Design review of a minibinder against the BACK domain of rat galectin-3-binding protein

The binder covers a mostly helical surface on the BACK domain of galectin-3-binding protein from Rattus norvegicus. One part of that surface is a patch of leucine and valine bordered by charged residues, most of them acidic. The other is a largely nonpolar stretch of proline, methionine, leucine and phenylalanine.

Target sequence: PLELYEYAQATGDSVLEDLCVQFLAWNFEPLTQAEAWLSVPNALIQALLPKSELAVSSELDLLKAVDQWSTATGASHGDVERLVEQIRFPMMLPQELFELQ

Starting design, 93 residues: SAAEEAAANRRIAPLLLRIRQRILAAHRRAFEERRPRMSPEERGLFEEMIRVHSQIIAFLERNSDVEAPELRRLLEQALSAANRVMDYVERHH

Co-folded model of the target and the binder:
């Protein structure tokens, strides 16, 4: 899956790339626990974090995974903040809560 | 190591604080926009979300220990409040 993503990225196959991102989002927790997580490309993590399908058990686990990634890749604090702002938490839907009234 | 874990916690705490501040601000804006026409149930949902997030923010402003049992309890309360919001939306969709 990660290798397939890299192949799709290198060949410009955007359909395959999107399918890989979707699969990785559904399998996010195993991905974050793999050694390869620490070398995930910036472009991939930027595509993953906004996915509403992102399979994580807790917000702290998600933030710890992002921190581990940023430490390994040397991402700046500001870059990490921008990534975290893209995460969709369930409690950020007050507009949807009241649109039907 | 313990030192590495403490350093990670210091990096994570401001991120969690920023997330909760963003959520609280969004709920406060929606609350004020809808306040004149709120049902008692809607008001209760907004008030619970605002209260629990204010408590989380207050904790994180004083503490960087993201593993603290008090923070875990507050985050669980926030999730419970969110589930009640989702139940409400489903019932009125």
């Amino acid at each position: 899956p990660l290798e397939l993503y890299e192949y799709a990225q290198a060949t410009g196959d955007s359909v395959l790339e999107d399918l890989c991102v979707q699969f990785l989002a559904w399998n996010f927790e195993p991905l974050t626990q793999a050694e390869a997580w620490l070398s995930v490309p910036n472009a991939l993590i930027q595509a993953l974090l906004p996915k509403s399908e992102l399979a994580v058990s807790s917000e702290l686990d998600l933030l710890k995974a992002v921190d581990q990634w940023s430490t390994a890749t040397g991402a700046s604090h500001g870059d990490v903040e921008r990534l975290v702002e893209q995460i969709r938490f369930p409690m950020m839907l007050p507009q949807e809560l009241f649109e039907l009234q | 190591s313990a030192a590495e874990e403490a350093a990670a916690n210091r990096r994570i705490a401001p991120l969690l604080l920023r997330i909760r501040q963003r959520i609280l601000a969004a709920h406060r804006r929606a609350f004020e926009e809808r306040r004149p026409r709120m049902s008692p149930e809607e008001r209760g949902l907004f008030e619970e979300m605002i209260r629990v997030h204010s408590q989380i923010i207050a904790f994180l402003e004083r503490n960087s220990d993201v593993e603290a049992p008090e923070l875990r309890r507050l985050l669980e309360q926030a999730l419970s409040a969110a589930n009640r919001v989702m139940d409400y939306v489903e019932r009125h969709h």

The binder's first helix lays Ile12, Leu15, Leu16 and Ile19 over the patch around target Leu63 and Val84, while its Arg11, Arg18 and Arg20 pair with target Asp67, Glu81 and Glu59, respectively. The far end of that helix joins the second and third helices in covering the stretch from target Met91 to Phe98.

All structures and binding effects here are computed, not measured, and may be mistaken. Each mutant is compared with the parent sequence, meaning the best design up to that point.

Relative to the parent sequence, R11H is predicted to make the design a far poorer binder. Binder Arg11 forms a salt bridge with target Asp67, and with histidine there the complex cannot be modeled reliably. Histidine is shorter and mostly uncharged, so it probably cannot sustain that pairing.

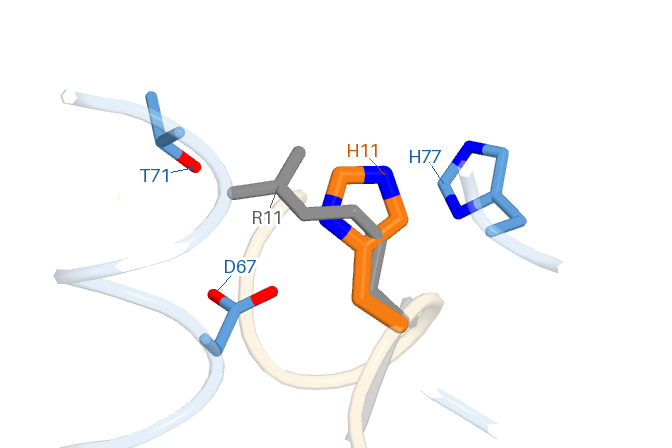
R11H beside target Asp67, Thr71 and His77, with the old side chain in gray, the new one in orange and target residues in blue. Dashes in these pictures mark polar contacts in a single prediction; the discussion ignores those that don't recur across predictions.

R22K would seem to leave predicted affinity about where it was. Arg22, on the binder's first helix, rests against target Glu85 and hydrogen bonds to its backbone. Lysine keeps the positive charge and the hydrogen bond, which may be enough, although the packing is lost and binder Val85 parts from target Leu97. The parent sequence stands.

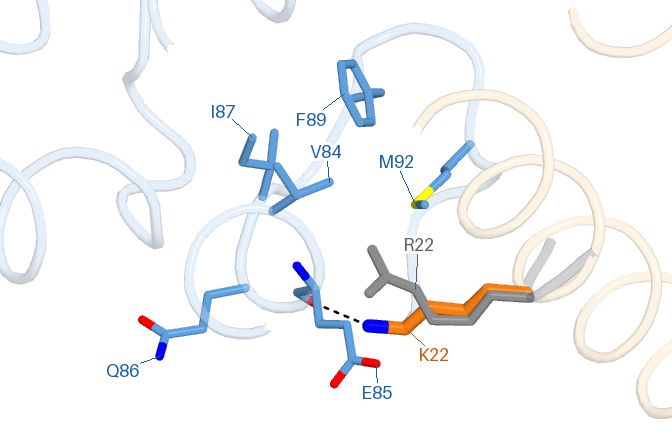
R22K with target Val84, Glu85, Ile87 and their neighbors.

The computed binding call for R18H is essentially no change. The salt bridge from binder Arg18 to target Glu81 gives way to a histidine hydrogen bond with target Glu85. The binder shifts, and its Leu15 comes away from target Val84. The new bond may offset these losses, but the replacement is not kept.

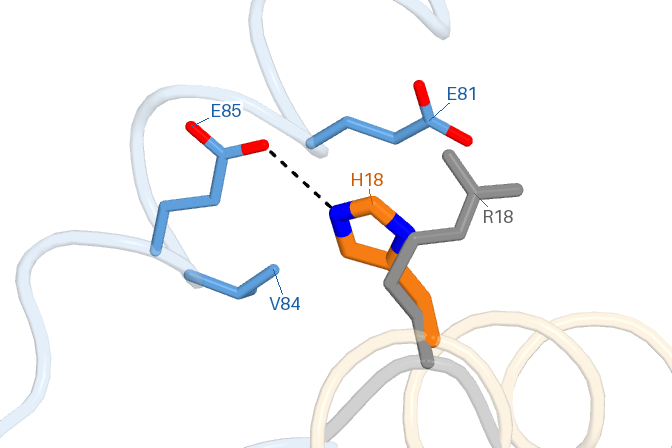
R18H near target Glu81, Val84 and Glu85.

H93Q makes the modeled interaction neither clearly stronger nor weaker than that of the parent sequence. His93, the binder's C-terminal residue, has no consistent contact with the target, and glutamine only grazes target Leu100. The position appears too peripheral for this exchange to matter, and histidine stays.

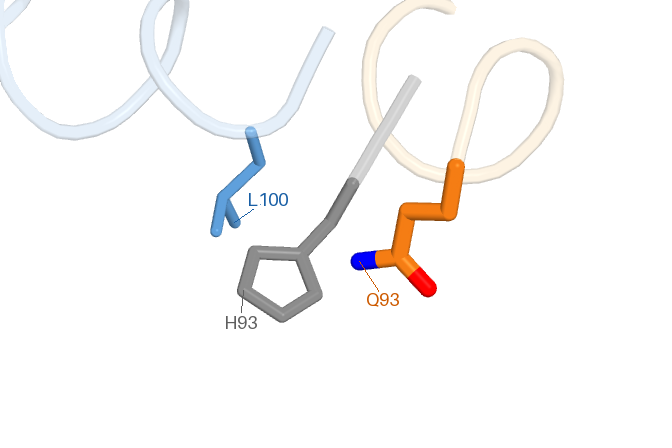
H93Q and target Leu100.

Modeling suggests that with V85Y the binder roughly retains its affinity. Valine and tyrosine at this third-helix position both lie against target Leu97. There seems to be room for the ring, but it finds no new partner and is not carried forward.

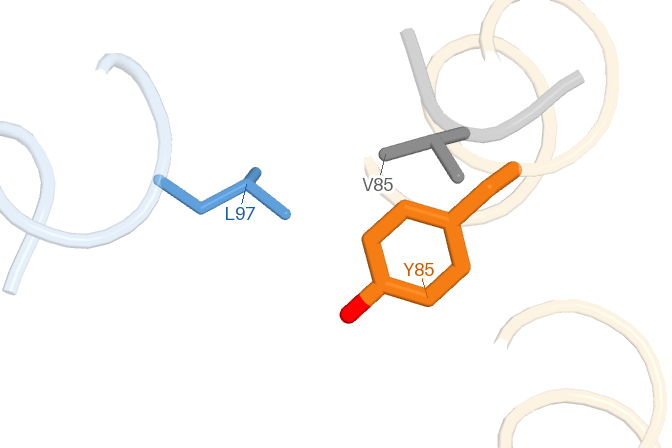
V85Y beside target Leu97, with the old binder superimposed on the new pose.

Compared with the parent sequence, R18P gives a much poorer predicted binder. Where binder Arg18 pairs with target Glu81, the mutant has no dependable bound arrangement at all. Since histidine gives up the same salt bridge harmlessly, the likelier cause is proline itself, which lacks a backbone amide hydrogen and would distort the first helix.

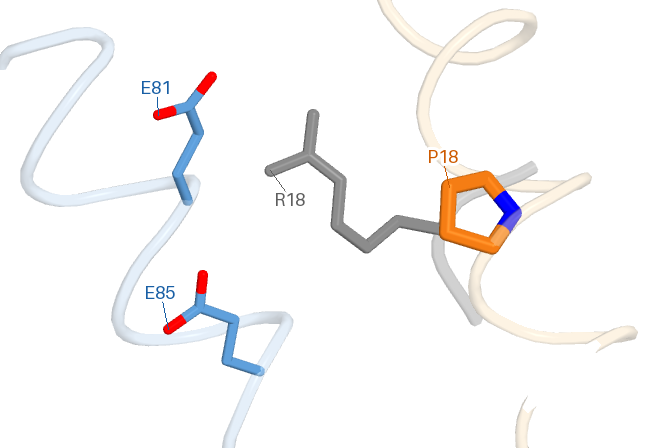
R18P with target Glu81 and Glu85.

It would seem that R11S leaves computed affinity far lower. The binder's placement becomes uncertain once its Arg11 is gone. Serine is small and neutral, so, like histidine, it presumably offers no substitute for the salt bridge to target Asp67.

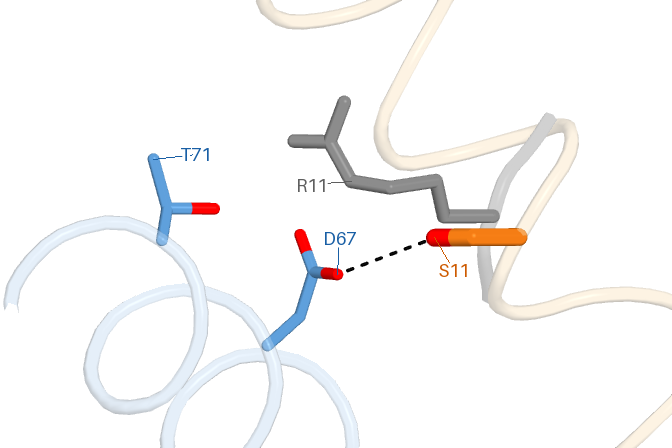
R11S near target Asp67 and Thr71.

For M49I, the predicted binding call is no real change. Met49, on the binder's second helix, only brushes target Met91, and isoleucine makes a similarly faint contact with target Pro94. Trading one marginal nonpolar contact for another appears to achieve little, and methionine remains.

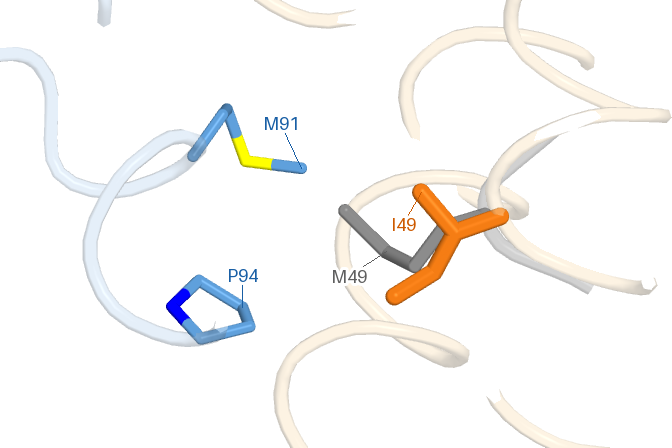
M49I with target Met91 and Pro94.

Relative to the parent sequence, Y88W leaves the predicted interaction about as strong. Tyr88, on the binder's third helix, hardly reaches target Phe98, whereas the larger tryptophan settles against it. Binder His27 also gains contact with target Met91, but binder Val85 loses target Leu97. These changes may cancel, and the mutant is set aside.

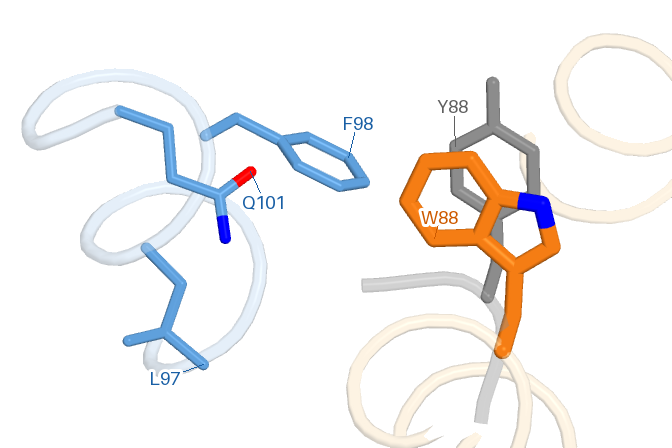
Y88W beside target Leu97, Phe98 and Gln101.

Modeling suggests that with E67K the binder loses affinity. Glu67, in a binder loop, forms a salt bridge with target Lys64. The replacement would set one positive charge opposite another, a plausible cause, though the mutant complex is too uncertain to confirm it.

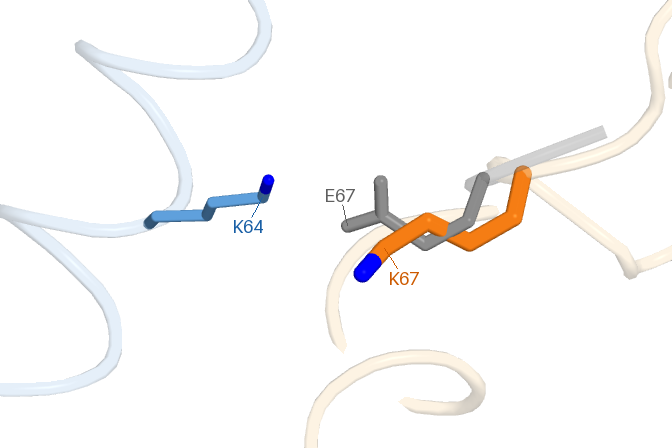
E67K and target Lys64.

R11Q is expected to make the design a far poorer binder than the parent sequence. Once again no trustworthy complex emerges without binder Arg11. Glutamine is fairly long and can donate hydrogen bonds, but it is neutral. Taken with histidine and serine, it suggests that target Asp67 needs arginine's charge, its reach, or both.

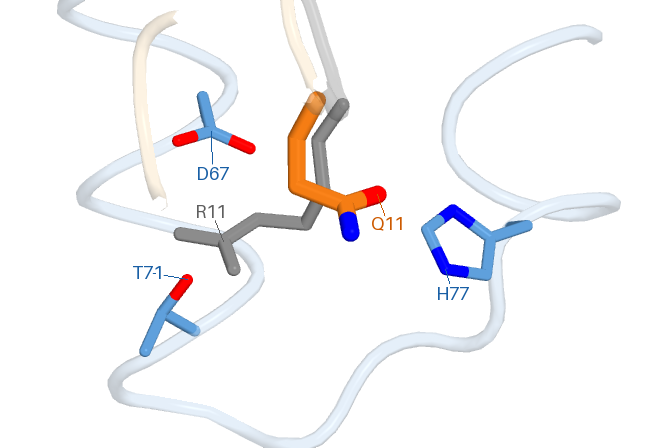
R11Q near target Asp67, Thr71 and His77.

R18A appears to leave modeled affinity much as it was. Alanine gives up the salt bridge to target Glu81 and makes no lasting contact of its own, while binder Phe46 picks up target Pro94. This supports the view that the bridge is dispensable and that proline's effect comes through the backbone. The starting design is still the parent sequence.

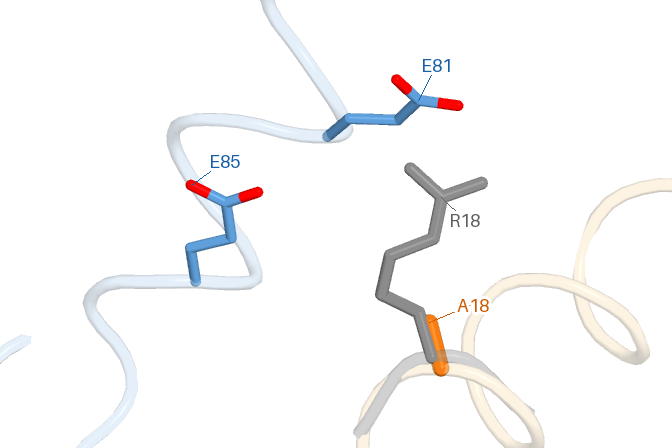
R18A with target Glu81 and Glu85.

The computed binding call for L16E is a gain. Leu16, on the binder's first helix, touches target Leu63, and glutamate extends that packing to target Glu59 and Leu60. Elsewhere, binder Val89 meets target Phe98. The broader contact may help, but the new carboxylate sits close to the like charge of target Glu59, so the contacts do not fully explain the result. This mutant becomes the parent sequence.

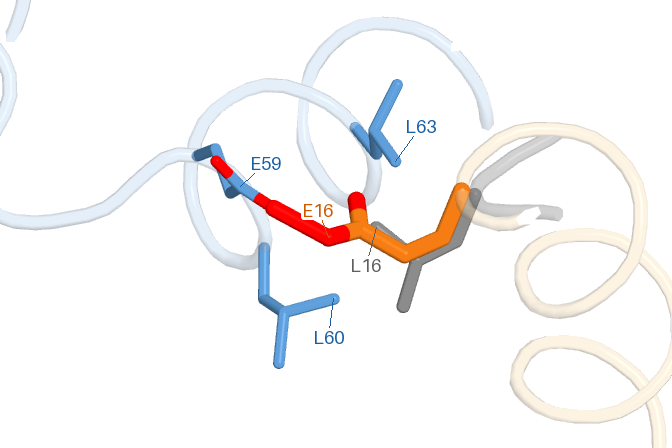
L16E beside target Glu59, Leu60 and Leu63.

Against this new parent sequence, R22M makes the predicted interaction neither appreciably stronger nor weaker. Binder Arg22 here hydrogen bonds to the backbone of target Glu85 and Ile87. Methionine instead leans on target Glu85, and binder Leu79 gains contact with target Met91. Packing may compensate for the lost bonds, but arginine is retained.

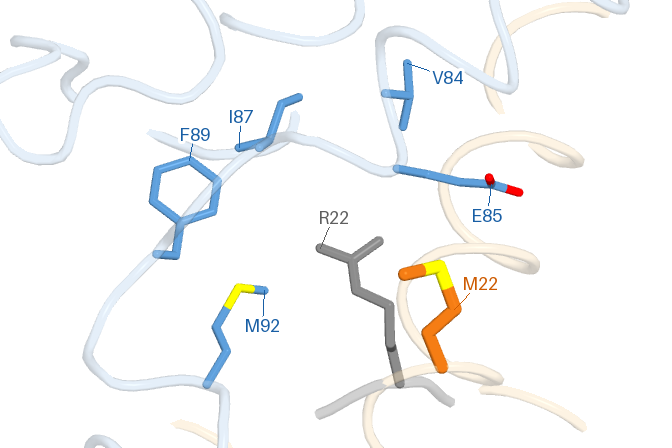
R22M with target Glu85, Ile87 and their neighbors.

Modeling indicates that with F46Y the binder loses affinity. At this second-helix position either ring sits against target Phe98, and the only other difference is added packing between binder Arg18 and target Glu81. The contacts offer no clear cause, though the extra hydroxyl may be poorly accommodated in nonpolar surroundings.

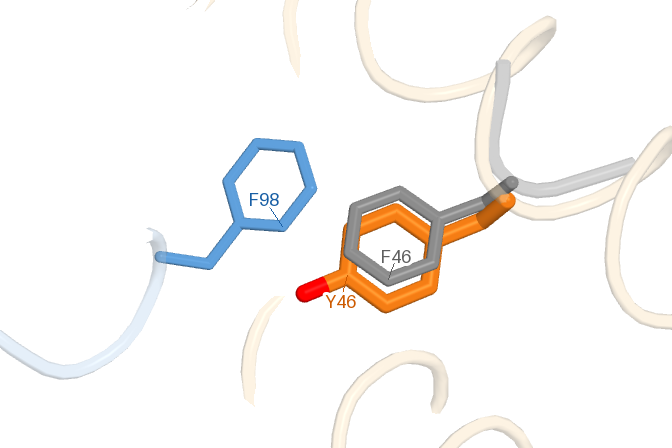
F46Y and target Phe98.

Relative to the parent sequence, L15Y yields a far poorer binder in the predictions. Binder Leu15 fits among target Leu63, Val80 and Val84. Tyrosine keeps these neighbors, reaches target Glu81 and His77, and hydrogen bonds to the latter. However, binder Phe46 and Val85 both lose target Phe98, and binder Leu75 loses target Leu60. The bulky ring probably gains its local contacts at the expense of the overall fit.

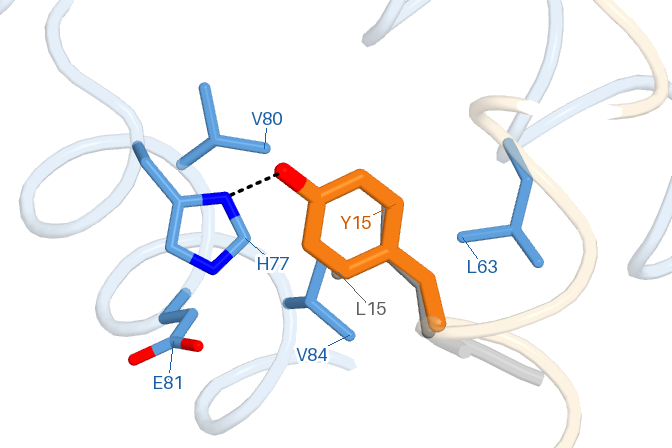
L15Y among target Leu63, His77, Val80, Glu81 and Val84.

It would seem that A82W leaves predicted affinity higher. Ala82, on the binder's third helix, scarcely meets target Met91, whereas tryptophan lies against both target Pro90 and Met91. Binder Arg22 also gains a salt bridge with target Glu85, and binder Ala26 and Leu79 meet target Met92 and Met91, respectively. The indole likely covers nonpolar surface that a methyl group cannot reach. A82W joins L16E in the parent sequence.

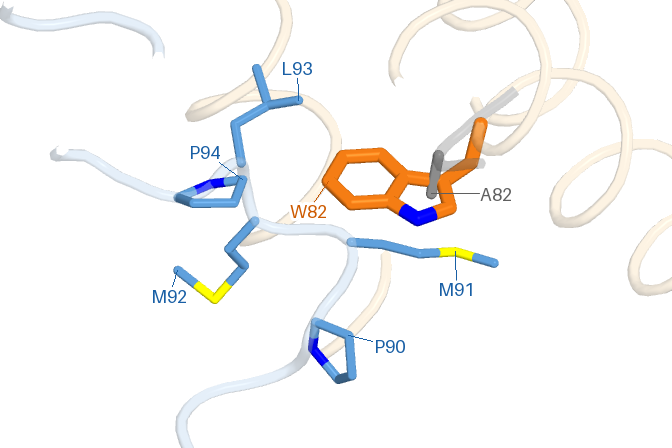
A82W beside the target stretch from Pro90 to Pro94.

The modeled binding call for I19R is a large loss. Ile19, on the binder's first helix, nestles against target Leu63, Val84 and Phe89, and arginine abandons them to lie along target Glu59. Binder Leu15 loses target Leu63 as binder Glu16 gains it. Binder Arg18 switches from target Glu85 to Glu81, and binder Arg22 loses its bond to the backbone of target Glu85. A charged side chain seems unable to fill this hydrophobic site, so isoleucine stays.

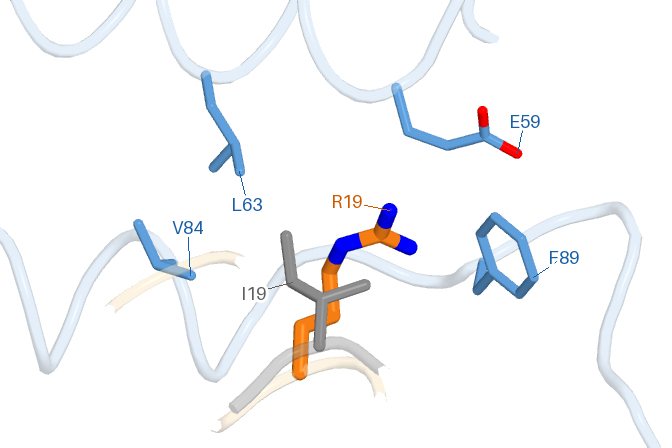
I19R with target Glu59, Leu63, Val84 and Phe89.

Relative to the parent sequence, R34N makes the predicted interaction stronger. Arg34, toward the end of the binder's first helix, by now only rests against target Phe98. Asparagine preserves that contact and adds a hydrogen bond to target Gln95. Binder His27 gains target Pro94, while binder Ala26 and Leu79 lose target Met92 and Met91. The short amide may be better placed to pair with the target's glutamine, and the replacement is kept.

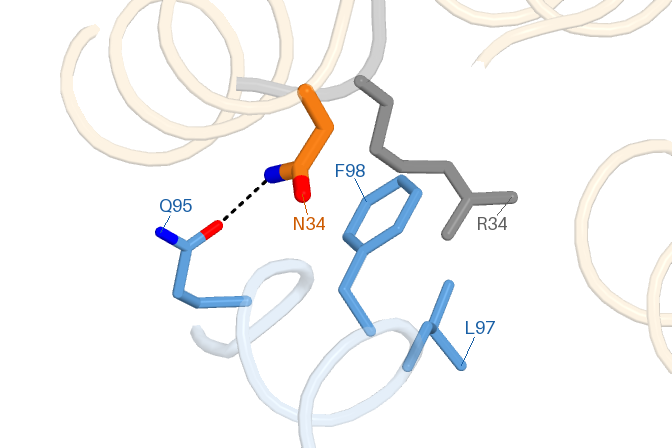
R34N near target Gln95, Leu97 and Phe98.

The best design overall is L16E+A82W+R34N. It is predicted to bind far better than the starting design, and its interface is modeled with confidence.

Final sequence: SAAEEAAANRRIAPLELRIRQRILAAHRRAFEENRPRMSPEERGLFEEMIRVHSQIIAFLERNSDVEAPELRRLLEQALSAWNRVMDYVERHH

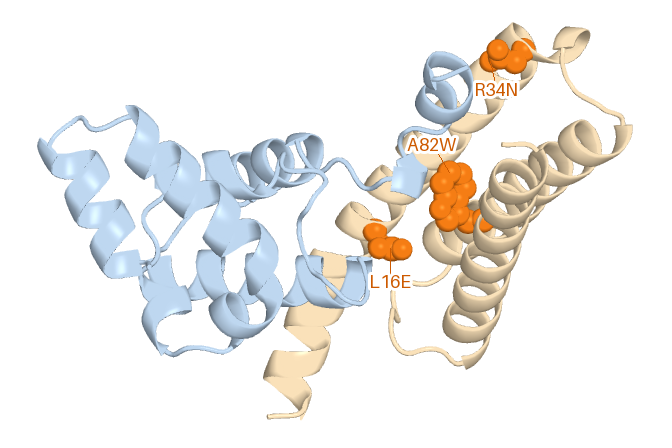
The whole final complex, with the target in pale blue, the binder in pale orange and the side chains of L16E+A82W+R34N as orange spheres.

For this target, the predictions favor an unbroken first helix that presents aliphatic side chains to the patch around target Leu63, Val80 and Val84. Binder Ile12, Leu15 and Ile19 fill that role. They also favor complementary charges at the border, above all binder Arg11 opposite target Asp67, and binder Glu67 opposite target Lys64. Binder Arg20 pairs with target Glu59, but its importance is untested. Glutamate is preferred to leucine at binder position 16, despite the nearby like charge.

Over the stretch from target Pro90 to Phe98, the predictions favor a large aromatic side chain at binder position 82, phenylalanine at 46, and asparagine at 34 to pair with target Gln95. Binder positions 22, 49, 85, 88 and 93 tolerate the replacements tried without benefiting, and position 18 accepts histidine or alanine. The binder changes they disfavor are a shorter, neutral residue at 11, tyrosine at 15 or 46, proline at 18, arginine at 19 and charge reversal at 67.